Q: A polar glutamine sits among the leucine, isoleucine and methionine side chains of one helix in the target, a regulator from Alphaproteobacteria. How does this 88-residue minibinder meet that surface?

Target sequence: MTTPHQNAGDIALPSDPDRNSSPPAEETRPMEGKQGPLRVLVVEDDFLIAMQSEVALTAAGFEVVGPATTAEEAVALASEAQPTLAVMDIRLASTRDGIDAARQLYQDFAIRCIFATAHDDVHTRGRAEPYAPLGWLPKPYTMASLISVVVEALAQLRRP

Starting binder: PSPAERELQSIFEQFRRVVEGVSEAMVLVSFASMVEQTRGPGEDEAAERARRRIAASGDERKAARLRRKLEGYLALAERLRELRRRLQ

A: The binder's Ser30, Gln37 and Tyr73 surround that glutamine, target Gln52. Binder helix 2 also reaches the target loop from Pro140 to Thr142, while helices 3 and 4 cover target Phe47, Leu48 and Met51 and form salt bridges with Asp46 and Glu54. All the structures and binding effects here are computed, not measured.

Q: The first round takes binder alanine 46 to tyrosine. What happens?

A: Predicted affinity is far lower. Ala46, in helix 3, rests against target Glu54, whereas the tyrosine lies on Met51, Gln52 and Val55. The binder shifts, so its Val29 leaves target Pro140 and Thr142 and its Gln37 leaves Val55. The ring probably cannot fit without displacing the binder. The start remains the running best.

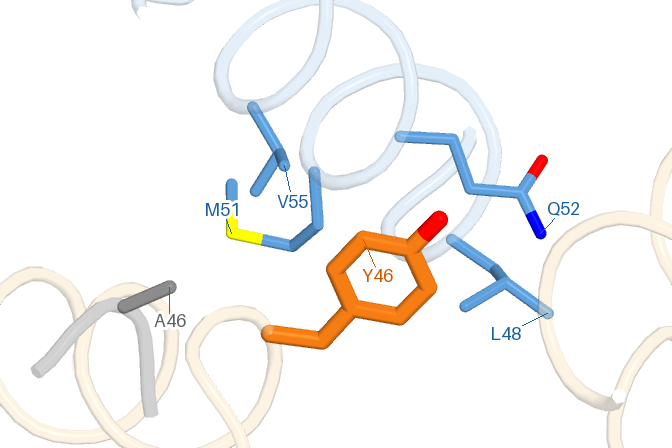
Binder alanine 46 (gray) to tyrosine (orange), with the old binder overlaid on the new pose and target Leu48, Met51, Gln52 and Val55 in blue. Dashes in these pictures mark polar contacts in a single prediction; the discussion ignores those that don't recur across predictions.

Q: What about tyrosine 73 to phenylalanine, in binder helix 4?

A: It ranks worse and is set aside. The ring still touches target Leu48, Met51 and Gln52, but without the hydroxyl it cannot hydrogen-bond to Gln52, which is the likely cost. Binder Arg53 also trades its salt bridge with target Glu54 for one with target Glu73 and a hydrogen bond to the Pro67 backbone.

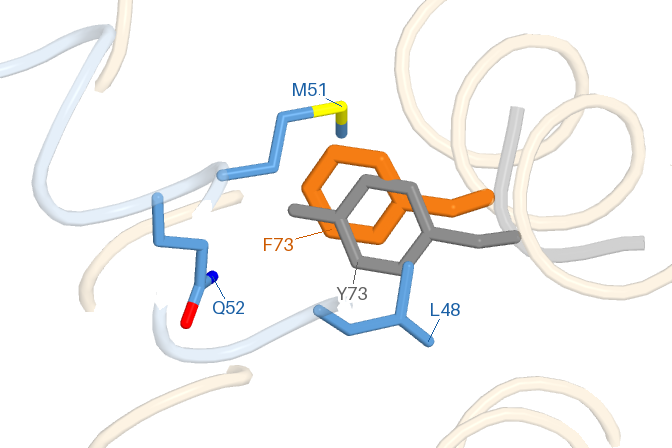
Binder tyrosine 73 to phenylalanine, with target Leu48, Met51 and Gln52.

Q: And serine 30 to asparagine, in binder helix 2?

A: This is predicted to bind worse, so serine stays. Ser30 hydrogen-bonds to target Gln52 through both backbone and side chain. Asparagine keeps the backbone bond, but its longer side chain only leans on Gln52, suggesting that the short hydroxyl suits the spacing.

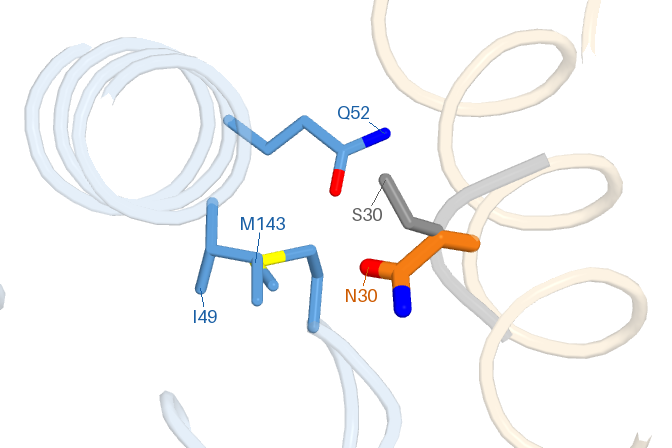
Binder serine 30 to asparagine, with target Ile49, Gln52 and Met143.

Q: How does valine 19 to methionine fare, in binder helix 1?

A: Predicted affinity is higher, and this becomes the running best. Valine only grazes target Asp46, Leu48 and Ile49, while methionine settles onto Leu48 and Ile49. Its extra reach probably buries more of their hydrophobic surface. Elsewhere, binder Arg53 swaps its bridge to target Glu54 for a hydrogen bond to the Pro67 backbone.

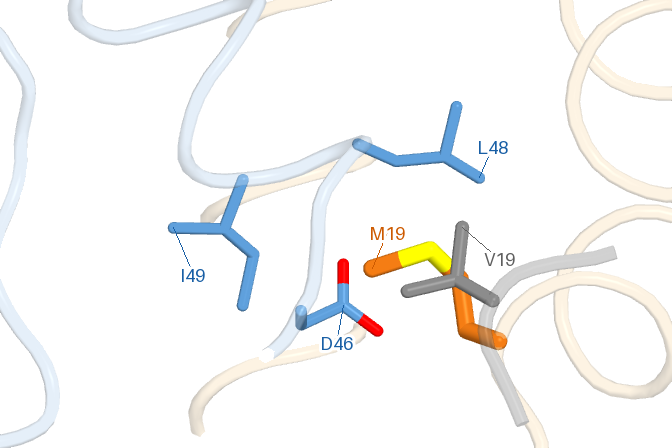
Binder valine 19 to methionine, with target Asp46, Leu48 and Ile49.

Q: With Met19 in place, what does binder lysine 69 to phenylalanine do?

A: It ranks far worse and is dropped. Lys69, in helix 4, forms a salt bridge with target Asp46 and lies along Phe47 and Leu48. Phenylalanine has no charge to offer the aspartate, which may be the trouble, but the variant cannot be placed reliably on the target, so its contacts are unknown.

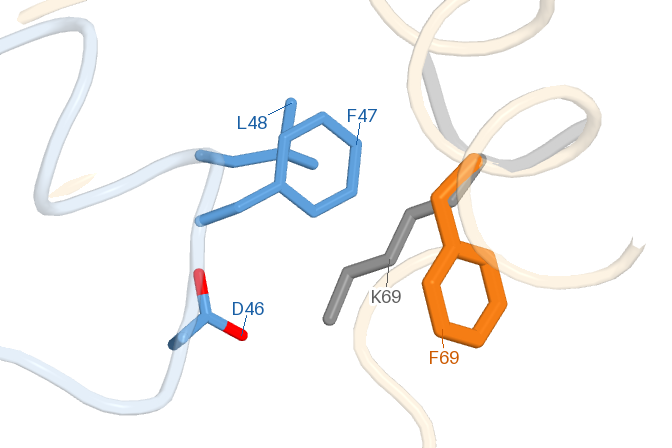
Binder lysine 69 to phenylalanine, overlaid on the earlier design's pose, with target Asp46, Phe47 and Leu48.

Q: What comes of glutamine 37 to leucine, in binder helix 2?

A: Predicted affinity is about the same, and glutamine stays. In the running best it rests on target Val55, which leucine hardly reaches. Loosening that contact appears to cost little.

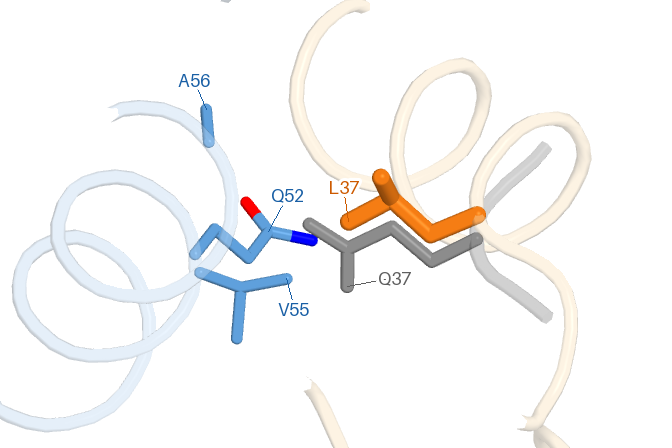
Binder glutamine 37 to leucine, with target Gln52, Val55 and Ala56.

Q: And leucine 28 to glutamate, in the same helix?

A: It is predicted to bind better, so Glu28 joins Met19 in the running best. Neither side chain makes lasting contact with the target. Binder Arg53 does return from the target's Pro67 backbone to its salt bridge with Glu54, but no contact at position 28 explains the gain.

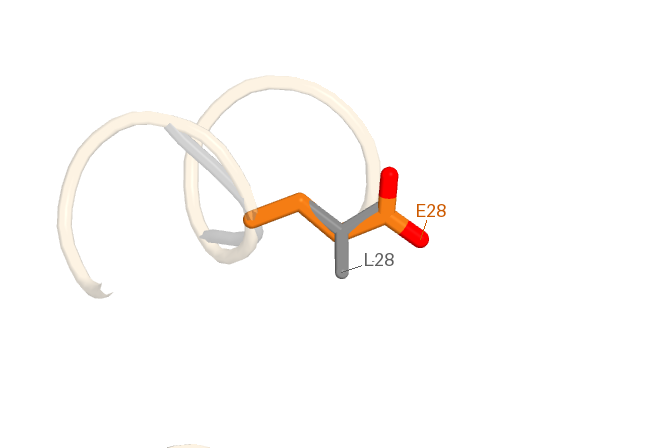
Binder leucine 28 to glutamate, with no target residue near enough to draw.

Q: The next round changes binder glutamine 37 to tyrosine. How does it rank?

A: Worse, and it is not kept. In the current running best, Gln37 touches target Gln52 and Val55 and hydrogen-bonds to the Gln52 backbone. Tyrosine lies against target Ala56 and Met143 instead. Since leucine is tolerated and cannot make that bond either, the ring's bulk is the likelier problem.

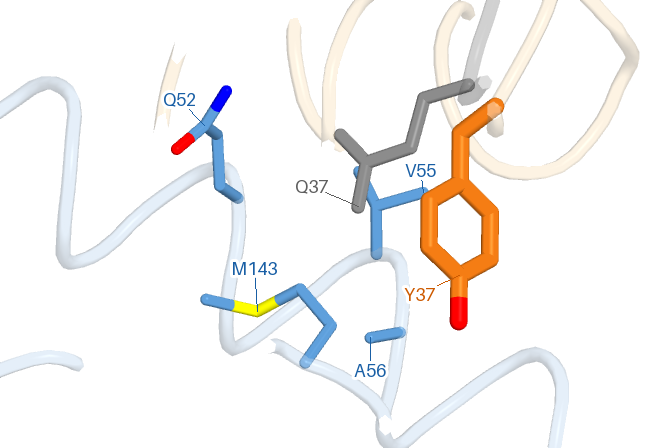
Binder glutamine 37 to tyrosine, with target Gln52, Val55, Ala56 and Met143.

Q: What about binder serine 30 to glutamine?

A: Predicted affinity is lower, leaving the running best unchanged. Glutamine touches target Ile49 and Gln52 and hydrogen-bonds to the Tyr141 backbone, but serine's bonds to Gln52 are gone. Binder Gln37 also loses Gln52, and binder Val22 loses Ile49. As with asparagine, a longer side chain seems to spoil the close polar fit.

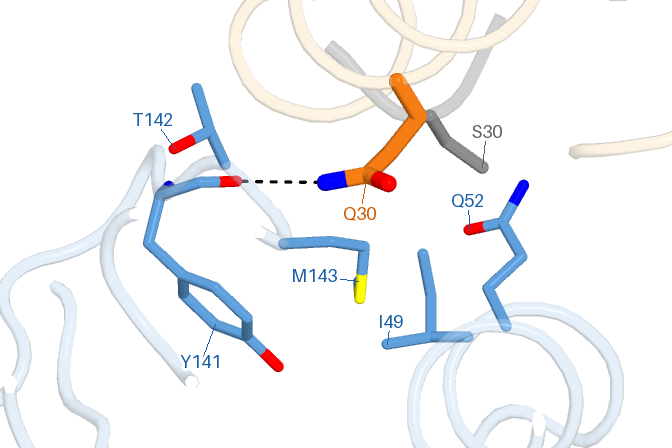
Binder serine 30 to glutamine, with target Ile49, Gln52 and Tyr141 to Met143.

Q: And binder tyrosine 73 to glutamine?

A: That mutation ranks far worse and is discarded. Glutamine still touches target Leu48 and hydrogen-bonds to its backbone and to Asp46, but it gives up Met51 and Gln52. Binder Gln37 comes away from target Gln52 and Val55 too. New contacts, including binder Phe15 on target Leu48 and binder Ala46 on target Met51, apparently cannot make up for the tyrosine.

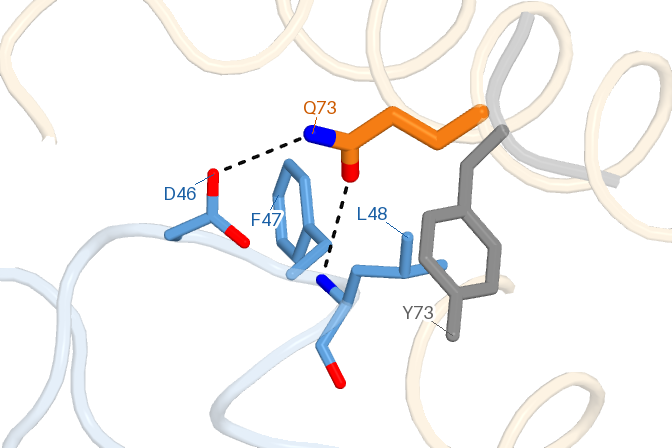
Binder tyrosine 73 to glutamine, with the old binder overlaid on the new pose beside target Asp46, Phe47 and Leu48.

Q: How does tyrosine 73 to methionine compare with the running best?

A: It is predicted to bind far worse, so the binder keeps Tyr73. Methionine covers target Leu48 and Met51 but loses Gln52, and binder Gln37 again parts from Gln52 and Val55. Binder Val18 and Ala46 pick up target Leu48 and Glu54, respectively. Because phenylalanine costs less than methionine or glutamine, both the ring and its hydroxyl probably contribute.

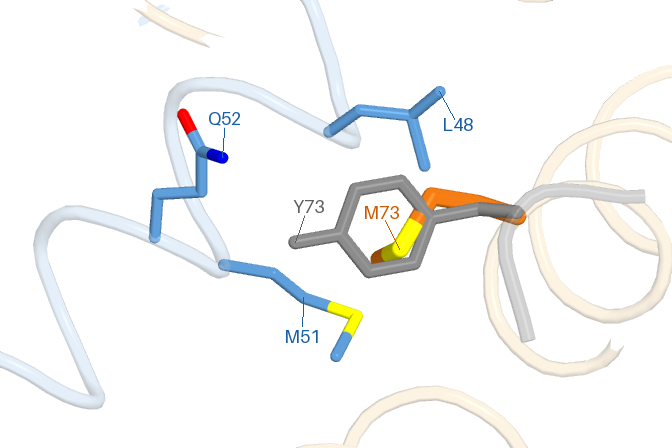
Binder tyrosine 73 to methionine, with target Leu48, Met51 and Gln52.

Q: What does glutamate 43 to leucine do, in binder helix 3?

A: It ranks better and is carried forward with Met19 and Glu28. Glutamate only brushes target Val55, and leucine just skims Met51 and Val55, while binder Val22 slips off target Ile49. A nonpolar side chain may suit this hydrophobic edge better than a charge, though such light contacts do not settle the reason.

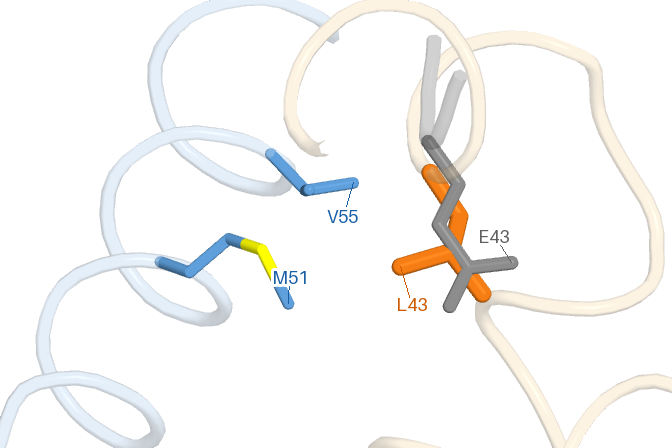
Binder glutamate 43 to leucine, with target Met51 and Val55.

Q: And valine 29 to serine, in binder helix 2?

A: Predicted affinity is essentially unchanged, and valine is retained. Its packing against target Pro140 and Thr142 gives way to a hydrogen bond from serine to the Tyr141 backbone. That looks like an even exchange.

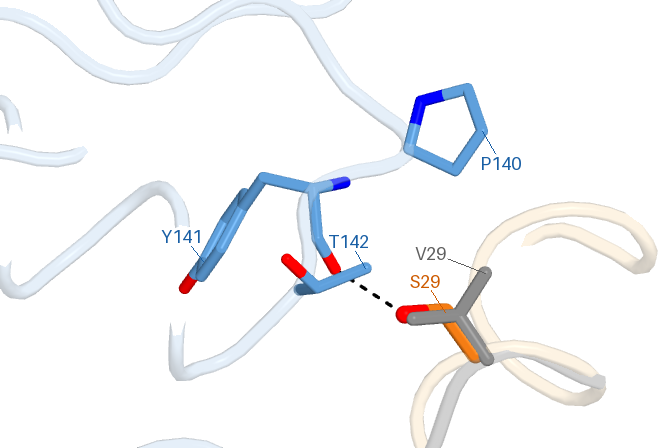
Binder valine 29 to serine, with target Pro140, Tyr141 and Thr142.

Q: What happens with binder lysine 69 to phenylalanine on this running best?

A: It is predicted to bind worse, and lysine stays. The ring lies on target Phe47 and Leu48, but lysine's salt bridge to Asp46 disappears, as does binder Val22's contact with that aspartate. Both rounds with this mutation suggest that a hydrophobic ring cannot replace the charge pair.

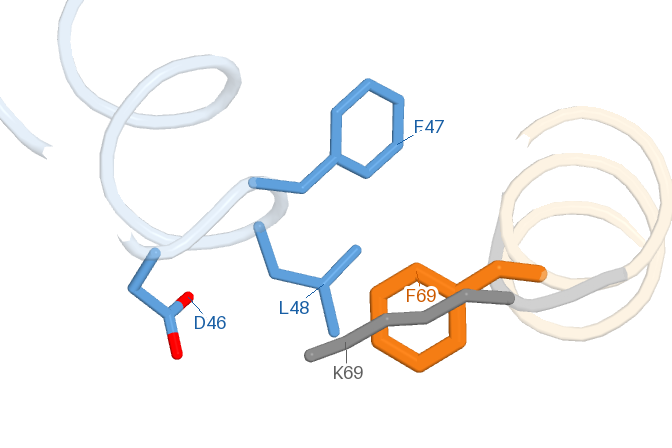
Binder lysine 69 to phenylalanine, with target Asp46, Phe47 and Leu48.

Q: How about methionine 26 to isoleucine, in binder helix 2?

A: The two rank about level, so methionine remains. Met26 spans target Ile49, Pro140 and Tyr141, whereas the shorter isoleucine reaches only Pro140, and binder Val22 loses target Asp46. The contacts do not explain why these losses are tolerated.

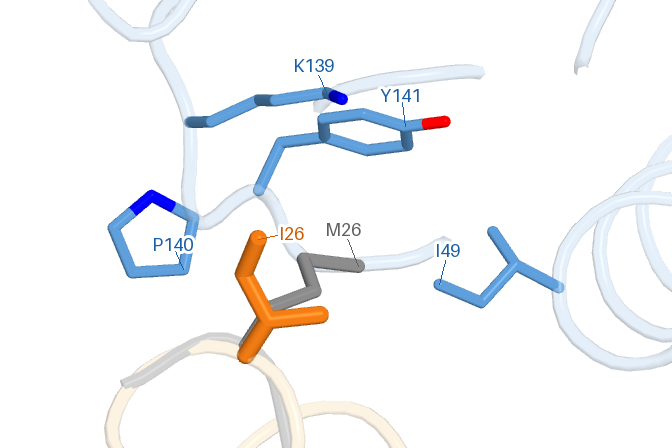
Binder methionine 26 to isoleucine, with target Ile49, Lys139, Pro140 and Tyr141.

Q: And leucine 66 to glycine, in binder helix 4?

A: It is predicted to bind about as well, and the running best stands. Leucine rests on target Phe47, which glycine scarcely meets. Binder Ala50 also loses Phe47, but binder Lys69 gains contact with it, perhaps compensating.

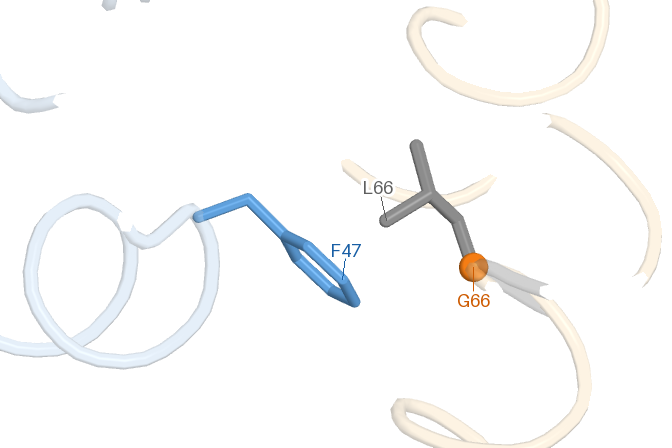
Binder leucine 66 to glycine, with target Phe47.

Q: What does binder valine 29 to tyrosine give?

A: Much the same predicted affinity, so it is not adopted. Tyrosine keeps valine's contacts with target Pro140 and Thr142 and adds Tyr141. With serine also tolerated, this position seems open enough for very different sizes.

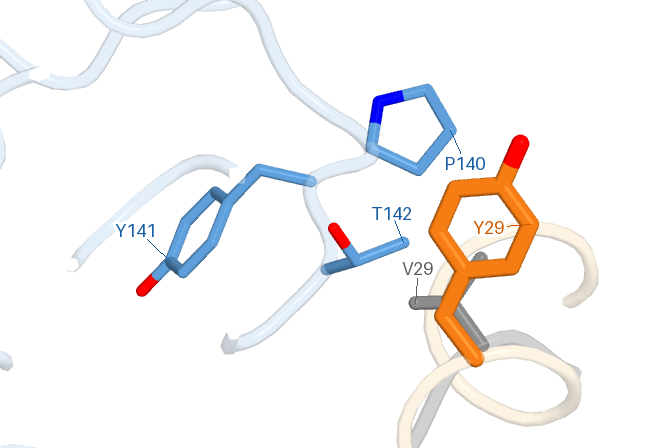
Binder valine 29 to tyrosine, with target Pro140, Tyr141 and Thr142.

Q: Which design ranks best overall?

A: The one combining valine 19 to methionine, leucine 28 to glutamate and glutamate 43 to leucine. It ranks far better than the start, and its interface is predicted with confidence.

Its sequence is: PSPAERELQSIFEQFRRVMEGVSEAMVEVSFASMVEQTRGPGLDEAAERARRRIAASGDERKAARLRRKLEGYLALAERLRELRRRLQ

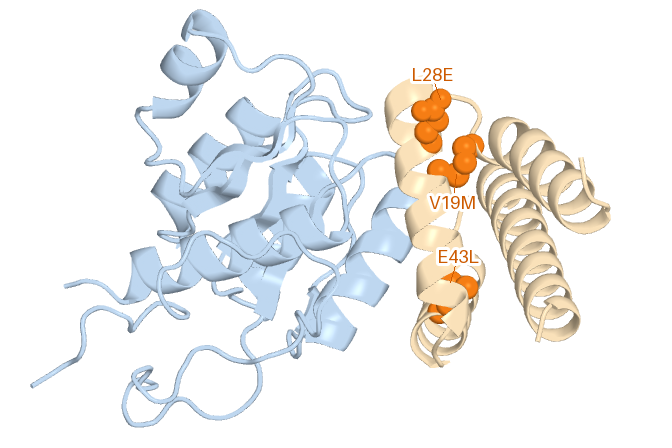
The whole final complex, with the target pale blue, the binder pale orange and the side chains that differ from the start as orange spheres.

Q: So what does this target want from a binder?

A: The predictions favor well-placed hydrogen bonds to target Gln52, surrounded by hydrophobic cover. On the binder, that means a small serine at 30 and a tyrosine at 73, whose ring covers target Leu48 and Met51 while its hydroxyl reaches Gln52. They also favor methionine at binder position 19, long enough to reach target Leu48 and Ile49, and a positive lysine at 69 opposite target Asp46. In the best design, binder Arg49 and Arg53 pair with target Glu54, and binder Ala50, Ile54, Leu66 and Leu70 surround target Phe47, though of these only Leu66 is varied.

At the binder's margins, leucine at 43 and glutamate at 28 are preferred despite little or no direct contact, while positions 26, 29 and 66 tolerate the mutations tried. The predictions argue against a bulky tyrosine at binder positions 37 or 46, longer amides at 30, trading the charge at 69 for a ring, and giving up either the ring or the hydroxyl at 73.